User: The target is an alpha-L-rhamnosidase C-terminal domain-containing protein from Eubacteriales: MTEQSPGGRVMRISPKVNRGLGYVKAVYDSACGCYQCGWEILGDNKITVTVTVPFGGRAEVVLPLAPESVYEDKENPLFEDVENGICRVKAGEYEVAYEASQPLKRKYSIDSTMEELLNHLDIRAFLSQMMEVDMIPDIAYGLSLRDVAKTFAGEIKPEEAQMLDIALANF

The starting design is a 64-residue minibinder: NATLTLEAKVGEKVYTATVEAPDEYALQIANRFLSFGYENEEEDPKIKEKEIEEFFEELKKKFQ

Folding the sequences together gives this model.
Amino acid sequence: MTEQSPGGRVMRISPKVNRGLGYVKAVYDSACGCYQCGWEILGDNKITVTVTVPFGGRAEVVLPLAPESVYEDKENPLFEDVENGICRVKAGEYEVAYEASQPLKRKYSIDSTMEELLNHLDIRAFLSQMMEVDMIPDIAYGLSLRDVAKTFAGEIKPEEAQMLDIALANF
Amino acid sequence: NATLTLEAKVGEKVYTATVEAPDEYALQIANRFLSFGYENEEEDPKIKEKEIEEFFEELKKKFQ
């Protein structure tokens, strides 16, 4: 990555999201002004991006996992000057929210809580084939499936945990 | 020099750091942080938490 503008007059802002993080924020406060950028994953697949460009500054913003349809919102000032997926903006505060073009988050895993898993009717039916889900006490609903298996059945084998984890990701 | 304030949420916990560095380093750090962990494709929050803690410790050693 190379600097596009000496002294920060034109800031290249190209965040990349990661499903392991809820949000990331960076504030770059320089002699040429204060730039801000943040992104947040909301729910299963929604991304929000915010950008602040100081007075006298410019930025080139590349949105992570943006579907082509996001640029059709011409009422959003972020999209007044878009070329090849690069949004060119001047001083201001910008924000956008959209559904990511690719899945962001695994919904369920062996580390999901029993409450999350057993409130899903199809997952509950799946788990009922291998354990007595009705015997799980209410106090254990805050524990993960991994923890419950460890507590009531002893140590879960790595290959069994992996297969179960893969099966849960399909829901 | 520029002042860089970084913040990330992993699970319910928020991690914050403030760094003063020459502009070129501050820009590199900001760009890396906005894309934290994307290059290794690790998505486990427990591992990301450790990676953020180590990243902030490295920044403290280099620019404290």

Where does it sit?

Advisor: Its first strand pairs with target residues G22 to D29. Its first helix covers a largely hydrophobic patch including target M11, P15, V24, A26 and Y28, and the following loop runs past target K16, N18 and R19. Every structure and effect here comes from computational prediction and scoring of the interface, not from measurement.

User: What do L6I, E7D and K9E do in the binder's first strand?

Advisor: They bring a large predicted loss, so the starting sequence remains the working design. Originally, L6 rests on target A26, while E7 and K9 lie against target Y23 and pair with the target's backbone. The variant cannot be placed reliably, so its contacts cannot reveal which substitution matters.

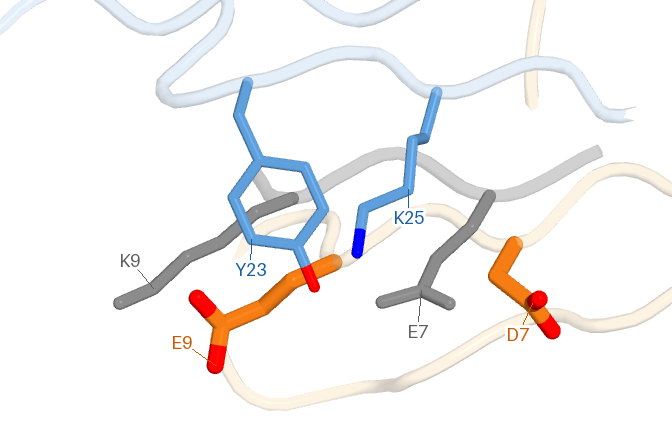
K9E and E7D are overlaid on the earlier pose near target Y23 and K25, with old side chains gray, new ones orange and target residues blue. Dashes in these pictures mark polar contacts in a single prediction; some don't hold up in repeat predictions, and the text doesn't count them.

User: And T3I, in the same strand?

Advisor: It is predicted to be tolerated, with no gain, and is not kept. Both residues form a backbone hydrogen bond with target D29, which plausibly depends little on the side chain.

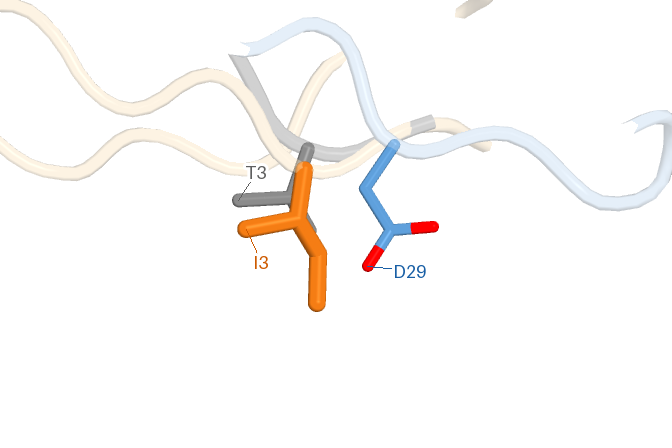
T3I is shown beside target D29.

User: What about L34S in the first helix?

Advisor: Predicted affinity decreases, so leucine stays. L34 nestles against target P15, A26 and C37. Serine keeps the P15 contact and a backbone hydrogen bond to target W39, but loses A26, C37 and a backbone bond with target K16. It is probably too small and polar for this hydrophobic spot.

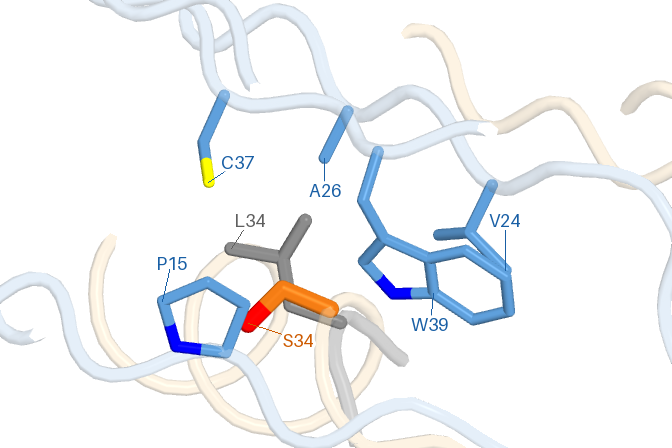
L34S is shown among target P15, V24, A26, C37 and W39.

User: How does F36I, just past that helix, fare?

Advisor: It is predicted to bind better and joins the working design. Phenylalanine leans on target L21, whereas isoleucine meets target V24, where a compact, branched side chain may fit more snugly. Hydrogen bonds also rearrange: binder N31 and N40 gain them to target R12 and N18, while binder L34 and E42 lose theirs to target K16 and N18.

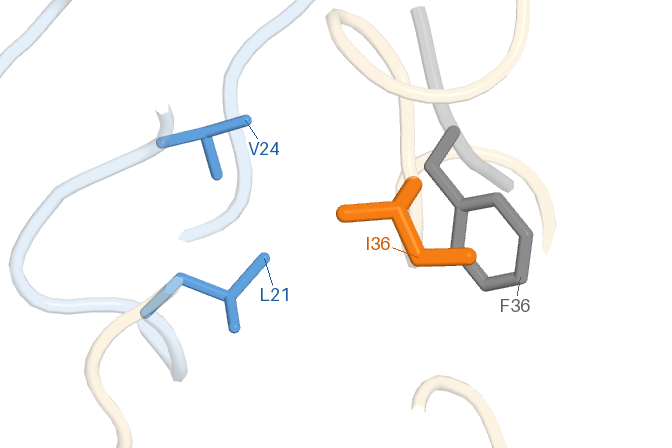
F36I appears with target L21 and V24.

User: What happens with V14I, E43D and K48L together?

Advisor: This design scores level with the working design and is set aside. In the second strand, either residue at 14 only grazes target Y23. Loop residue D43 loses the salt bridge to target R19 but touches both it and target R106. In the second helix, L48 adds target N18 and L21 to lysine's contact with G20. These changes may offset one another, or each may matter little.

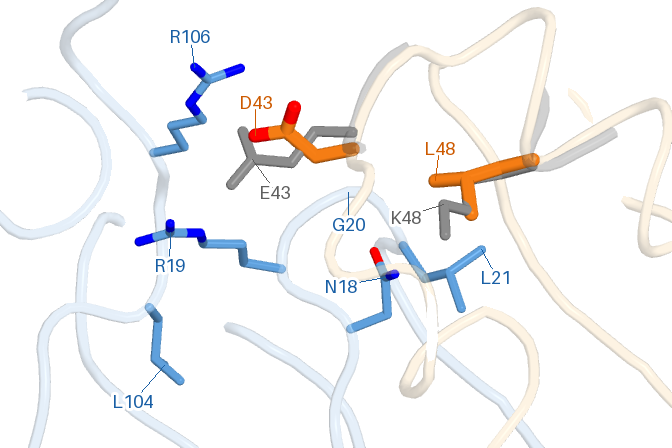
E43D and K48L are shown with target N18 to L21, L104 and R106.

User: And E7L, D23L and I36Y?

Advisor: The combination is predicted to be very damaging and is dropped. L7 cannot make glutamate's hydrogen bond to target Y23, while binder position 23, in the first helix, remains peripheral. Y36 loses target V24 and finds no stable partner, and the binder shifts, taking L34 off target P15 and W39. Tyrosine may fit poorly here, but its effect is not isolated.

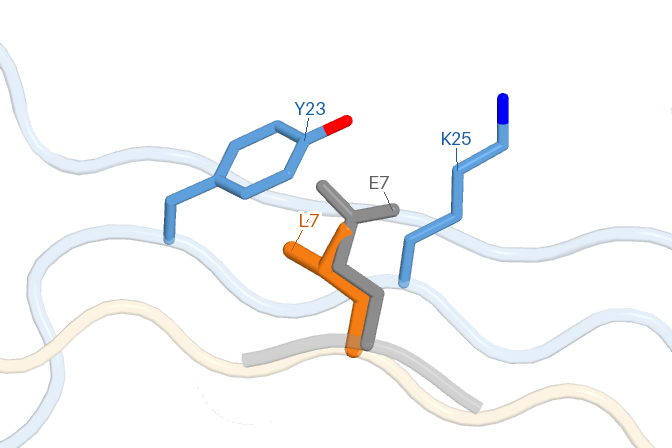
E7L is drawn beside target Y23 and K25.

User: What does K9Q do?

Advisor: Predicted affinity is essentially unchanged, and K9 stays. Glutamine preserves the backbone bonds to target G22 and Y23 and still lies against Y23, suggesting that the positive charge is dispensable.

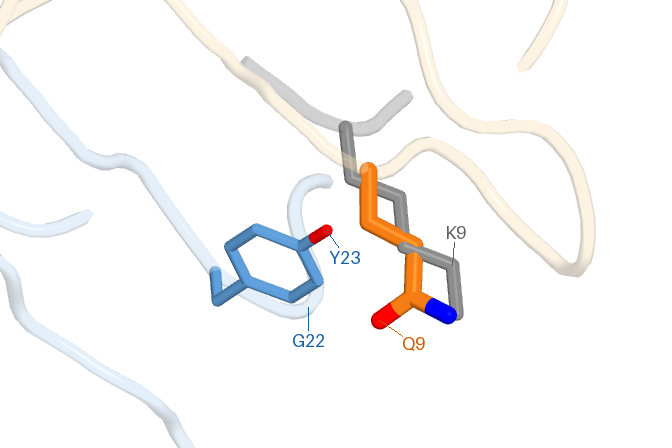
K9Q is shown with target G22 and Y23.

User: What about E43D alone?

Advisor: It scores about the same as the working design and is not adopted. The shorter aspartate gives up both packing and the salt bridge with target R19, so that pairing seems to contribute little.

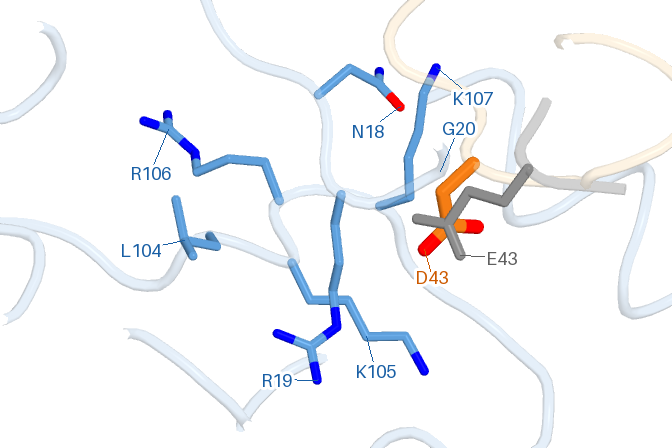
E43D appears near target N18 to G20 and L104 to K107.

User: How do L27V, E41G and E42S fare?

Advisor: They give a predicted gain, and all three enter the working design. In the first helix, L27 touches target M11, while V27 also reaches target M1 and Y28. In the loop, both glutamates only brush target N18. G41 remains in light contact, but S42 makes backbone hydrogen bonds to target N18 and H120. Binder Y38 and N40 also pick up target R106 and N119, respectively. Smaller, uncharged residues may let the loop settle closer, though no single substitution can take the credit.

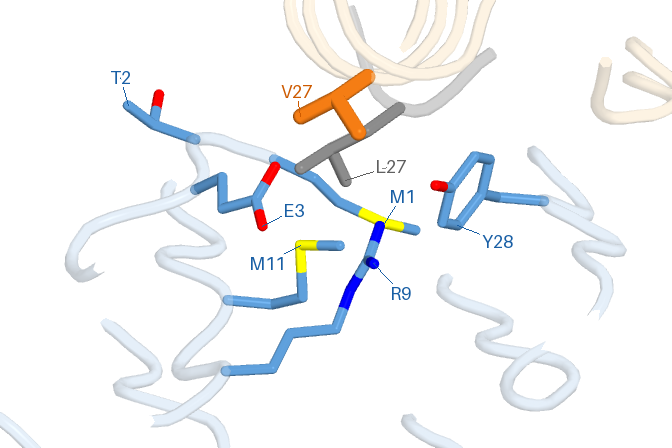
L27V is shown with target residues including M1, M11 and Y28.

User: What follows from V27L, E43Y and K48L?

Advisor: They are predicted to be neutral overall, so the working design stands. L27 keeps only target M11. Y43 trades the salt bridge for wider packing that includes target N18 and R106, and L48 adds target N18, while binder Y38 loses R106. Restoring leucine at no net cost hints that valine is not essential, although the other substitutions could be compensating.

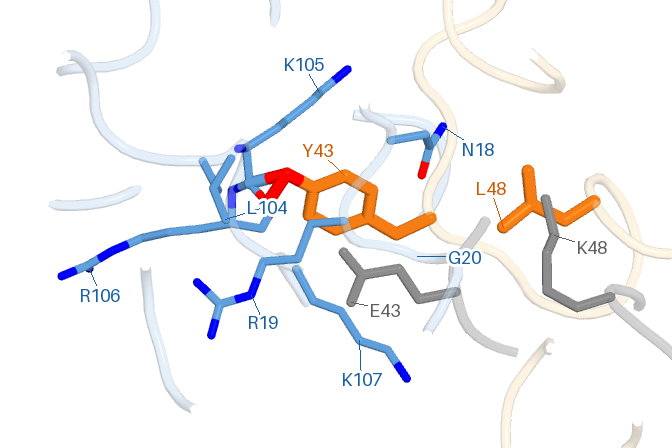
E43Y and K48L are drawn near target N18 to G20 and L104 to K107.

User: And N40L in the loop?

Advisor: There is no clear predicted gain or loss, and N40 is retained. Asparagine hydrogen bonds with target N18 and L121 and touches N119, whereas leucine merely skims N18. New contacts from binder A8 to target V24 and binder E43 to target R106 may make up the difference.

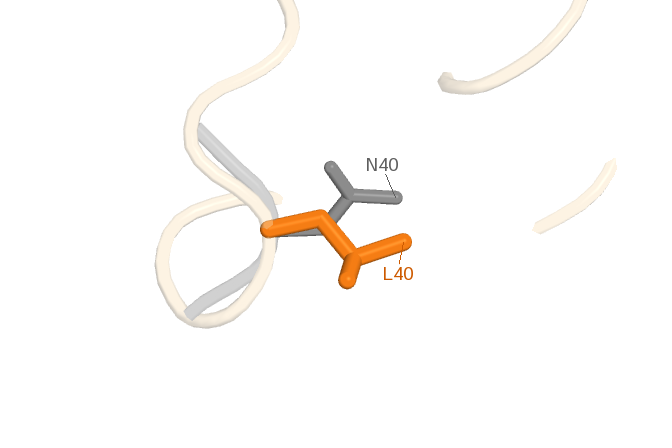
N40L is shown with the old binder overlaid on the new pose and no target residue close enough to draw.

User: What do L34G, S35T and Y38I do?

Advisor: Predicted affinity decreases sharply, and none is kept. Glycine removes the side chain that sits against target P15, A26 and C37. T35 loses serine's hydrogen bond to the backbone of target K16, and I38 loses tyrosine's packing against target K16 and R106. The binder also moves. Given L34S, losing leucine probably contributes, and glycine may destabilize the helix too.

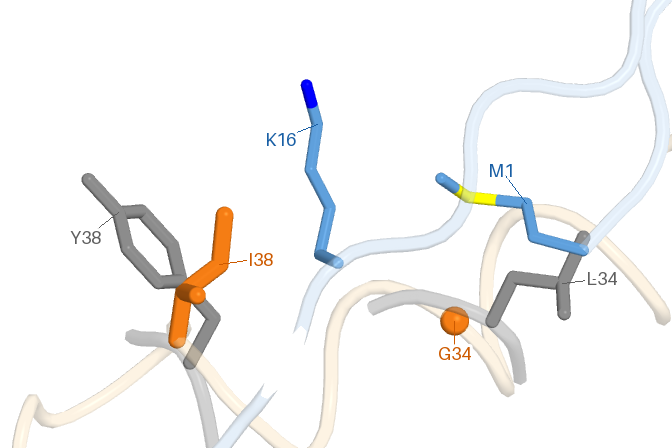
L34G and Y38I appear near target M1 and K16, with the old binder overlaid on the new pose.

User: How about F33T in the first helix?

Advisor: It is predicted to bind worse, so F33 stays. The aromatic ring covers target V24, which threonine hardly reaches. The binder repositions, with I36 also leaving V24 and Y38 leaving target R106. New contacts, including binder D23 with target Y28, do not offset this, suggesting that hydrophobic bulk at 33 helps seat the helix.

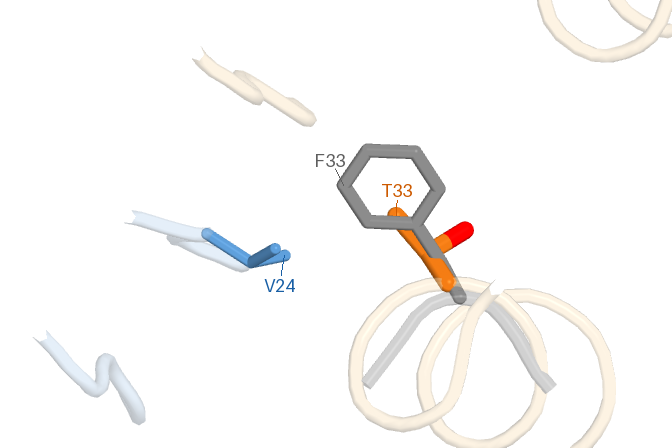
F33T is shown by target V24, with the old binder overlaid on the new pose.

User: What does E7W do?

Advisor: It is predicted to be tolerated, without an advantage, and is not carried forward. Tryptophan gives up glutamate's contacts with target Y23 and lies on target K25 and V27 instead. The backbone bond to K25 survives, and may matter more than the side chain's partner.

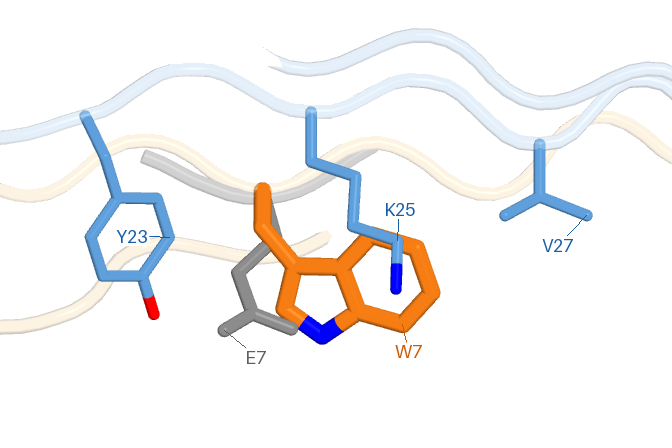
E7W is drawn with target Y23, K25 and V27.

User: And A26V, Y38F and E43R?

Advisor: This design scores far below the working design and is discarded. V26 touches target Y28 as alanine does, but F38 moves from target K16 and R106 to V17 and N18, and R43 has no lasting contact. The pose changes, pulling binder L34 off target A26. Since designs with aspartate or tyrosine at 43 hold level, the missing salt bridge is an unlikely explanation alone. Repulsion from target R19, crowding at binder position 26 or the lost tyrosine hydroxyl could each contribute.

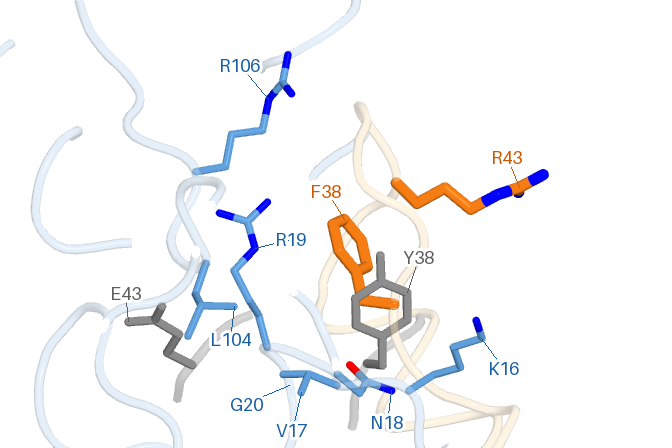
Y38F and E43R are shown with target K16 to G20, L104 and R106.

User: What about A2N, E7D and A30M?

Advisor: Predicted affinity holds about steady, leaving the working design unchanged. In the first strand, N2 keeps alanine's contact with target Y28 and adds hydrogen bonds to it and target A31. D7 loses target Y23 but keeps its backbone pairing. In the helix, M30 reaches target M11, A26 and Y35, where alanine makes almost no contact, but binder L34 loses target A26. The added contacts may simply replace the lost ones.

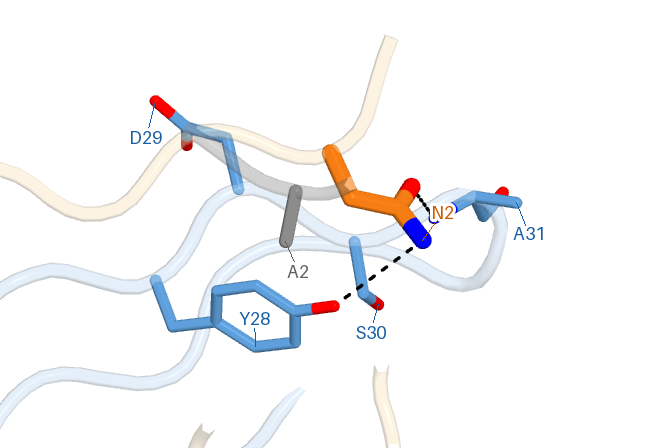
A2N appears beside target Y28, D29, S30 and A31.

User: Which design comes out best overall?

Advisor: The one carrying L27V, F36I, E41G and E42S, which is predicted to bind better than the start and has a confidently modelled interface: NATLTLEAKVGEKVYTATVEAPDEYAVQIANRFLSIGYENGSEDPKIKEKEIEEFFEELKKKFQ

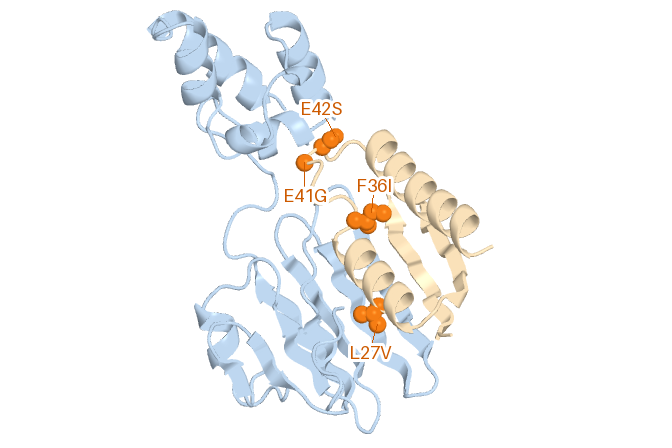
The final complex shows the target in pale blue and the binder in pale orange, with side chains that differ from the start as orange spheres.

User: What does this target want from a binder?

Advisor: The predictions favor a strand that pairs with the target through the backbone at binder positions 3, 5, 7 and 9, with some side-chain freedom at 3, 7 and 9. Beside it, they favor hydrophobic anchors: bulky F33 and branched I36 on target V24, and L34 against target P15, A26 and C37. These three have the clearest support from single substitutions.

In the loop, small, uncharged residues at 41 and 42 appear favorable, as does keeping S35 and Y38 against target K16, though that evidence comes from combined substitutions. Extra contacts at binder positions 2, 30 and 48 bring no net predicted gain in the combinations tried. The predictions argue against small or polar residues at 33 and 34 and, less certainly, against tyrosine at 36, arginine at 43, or combining L6I, E7D and K9E.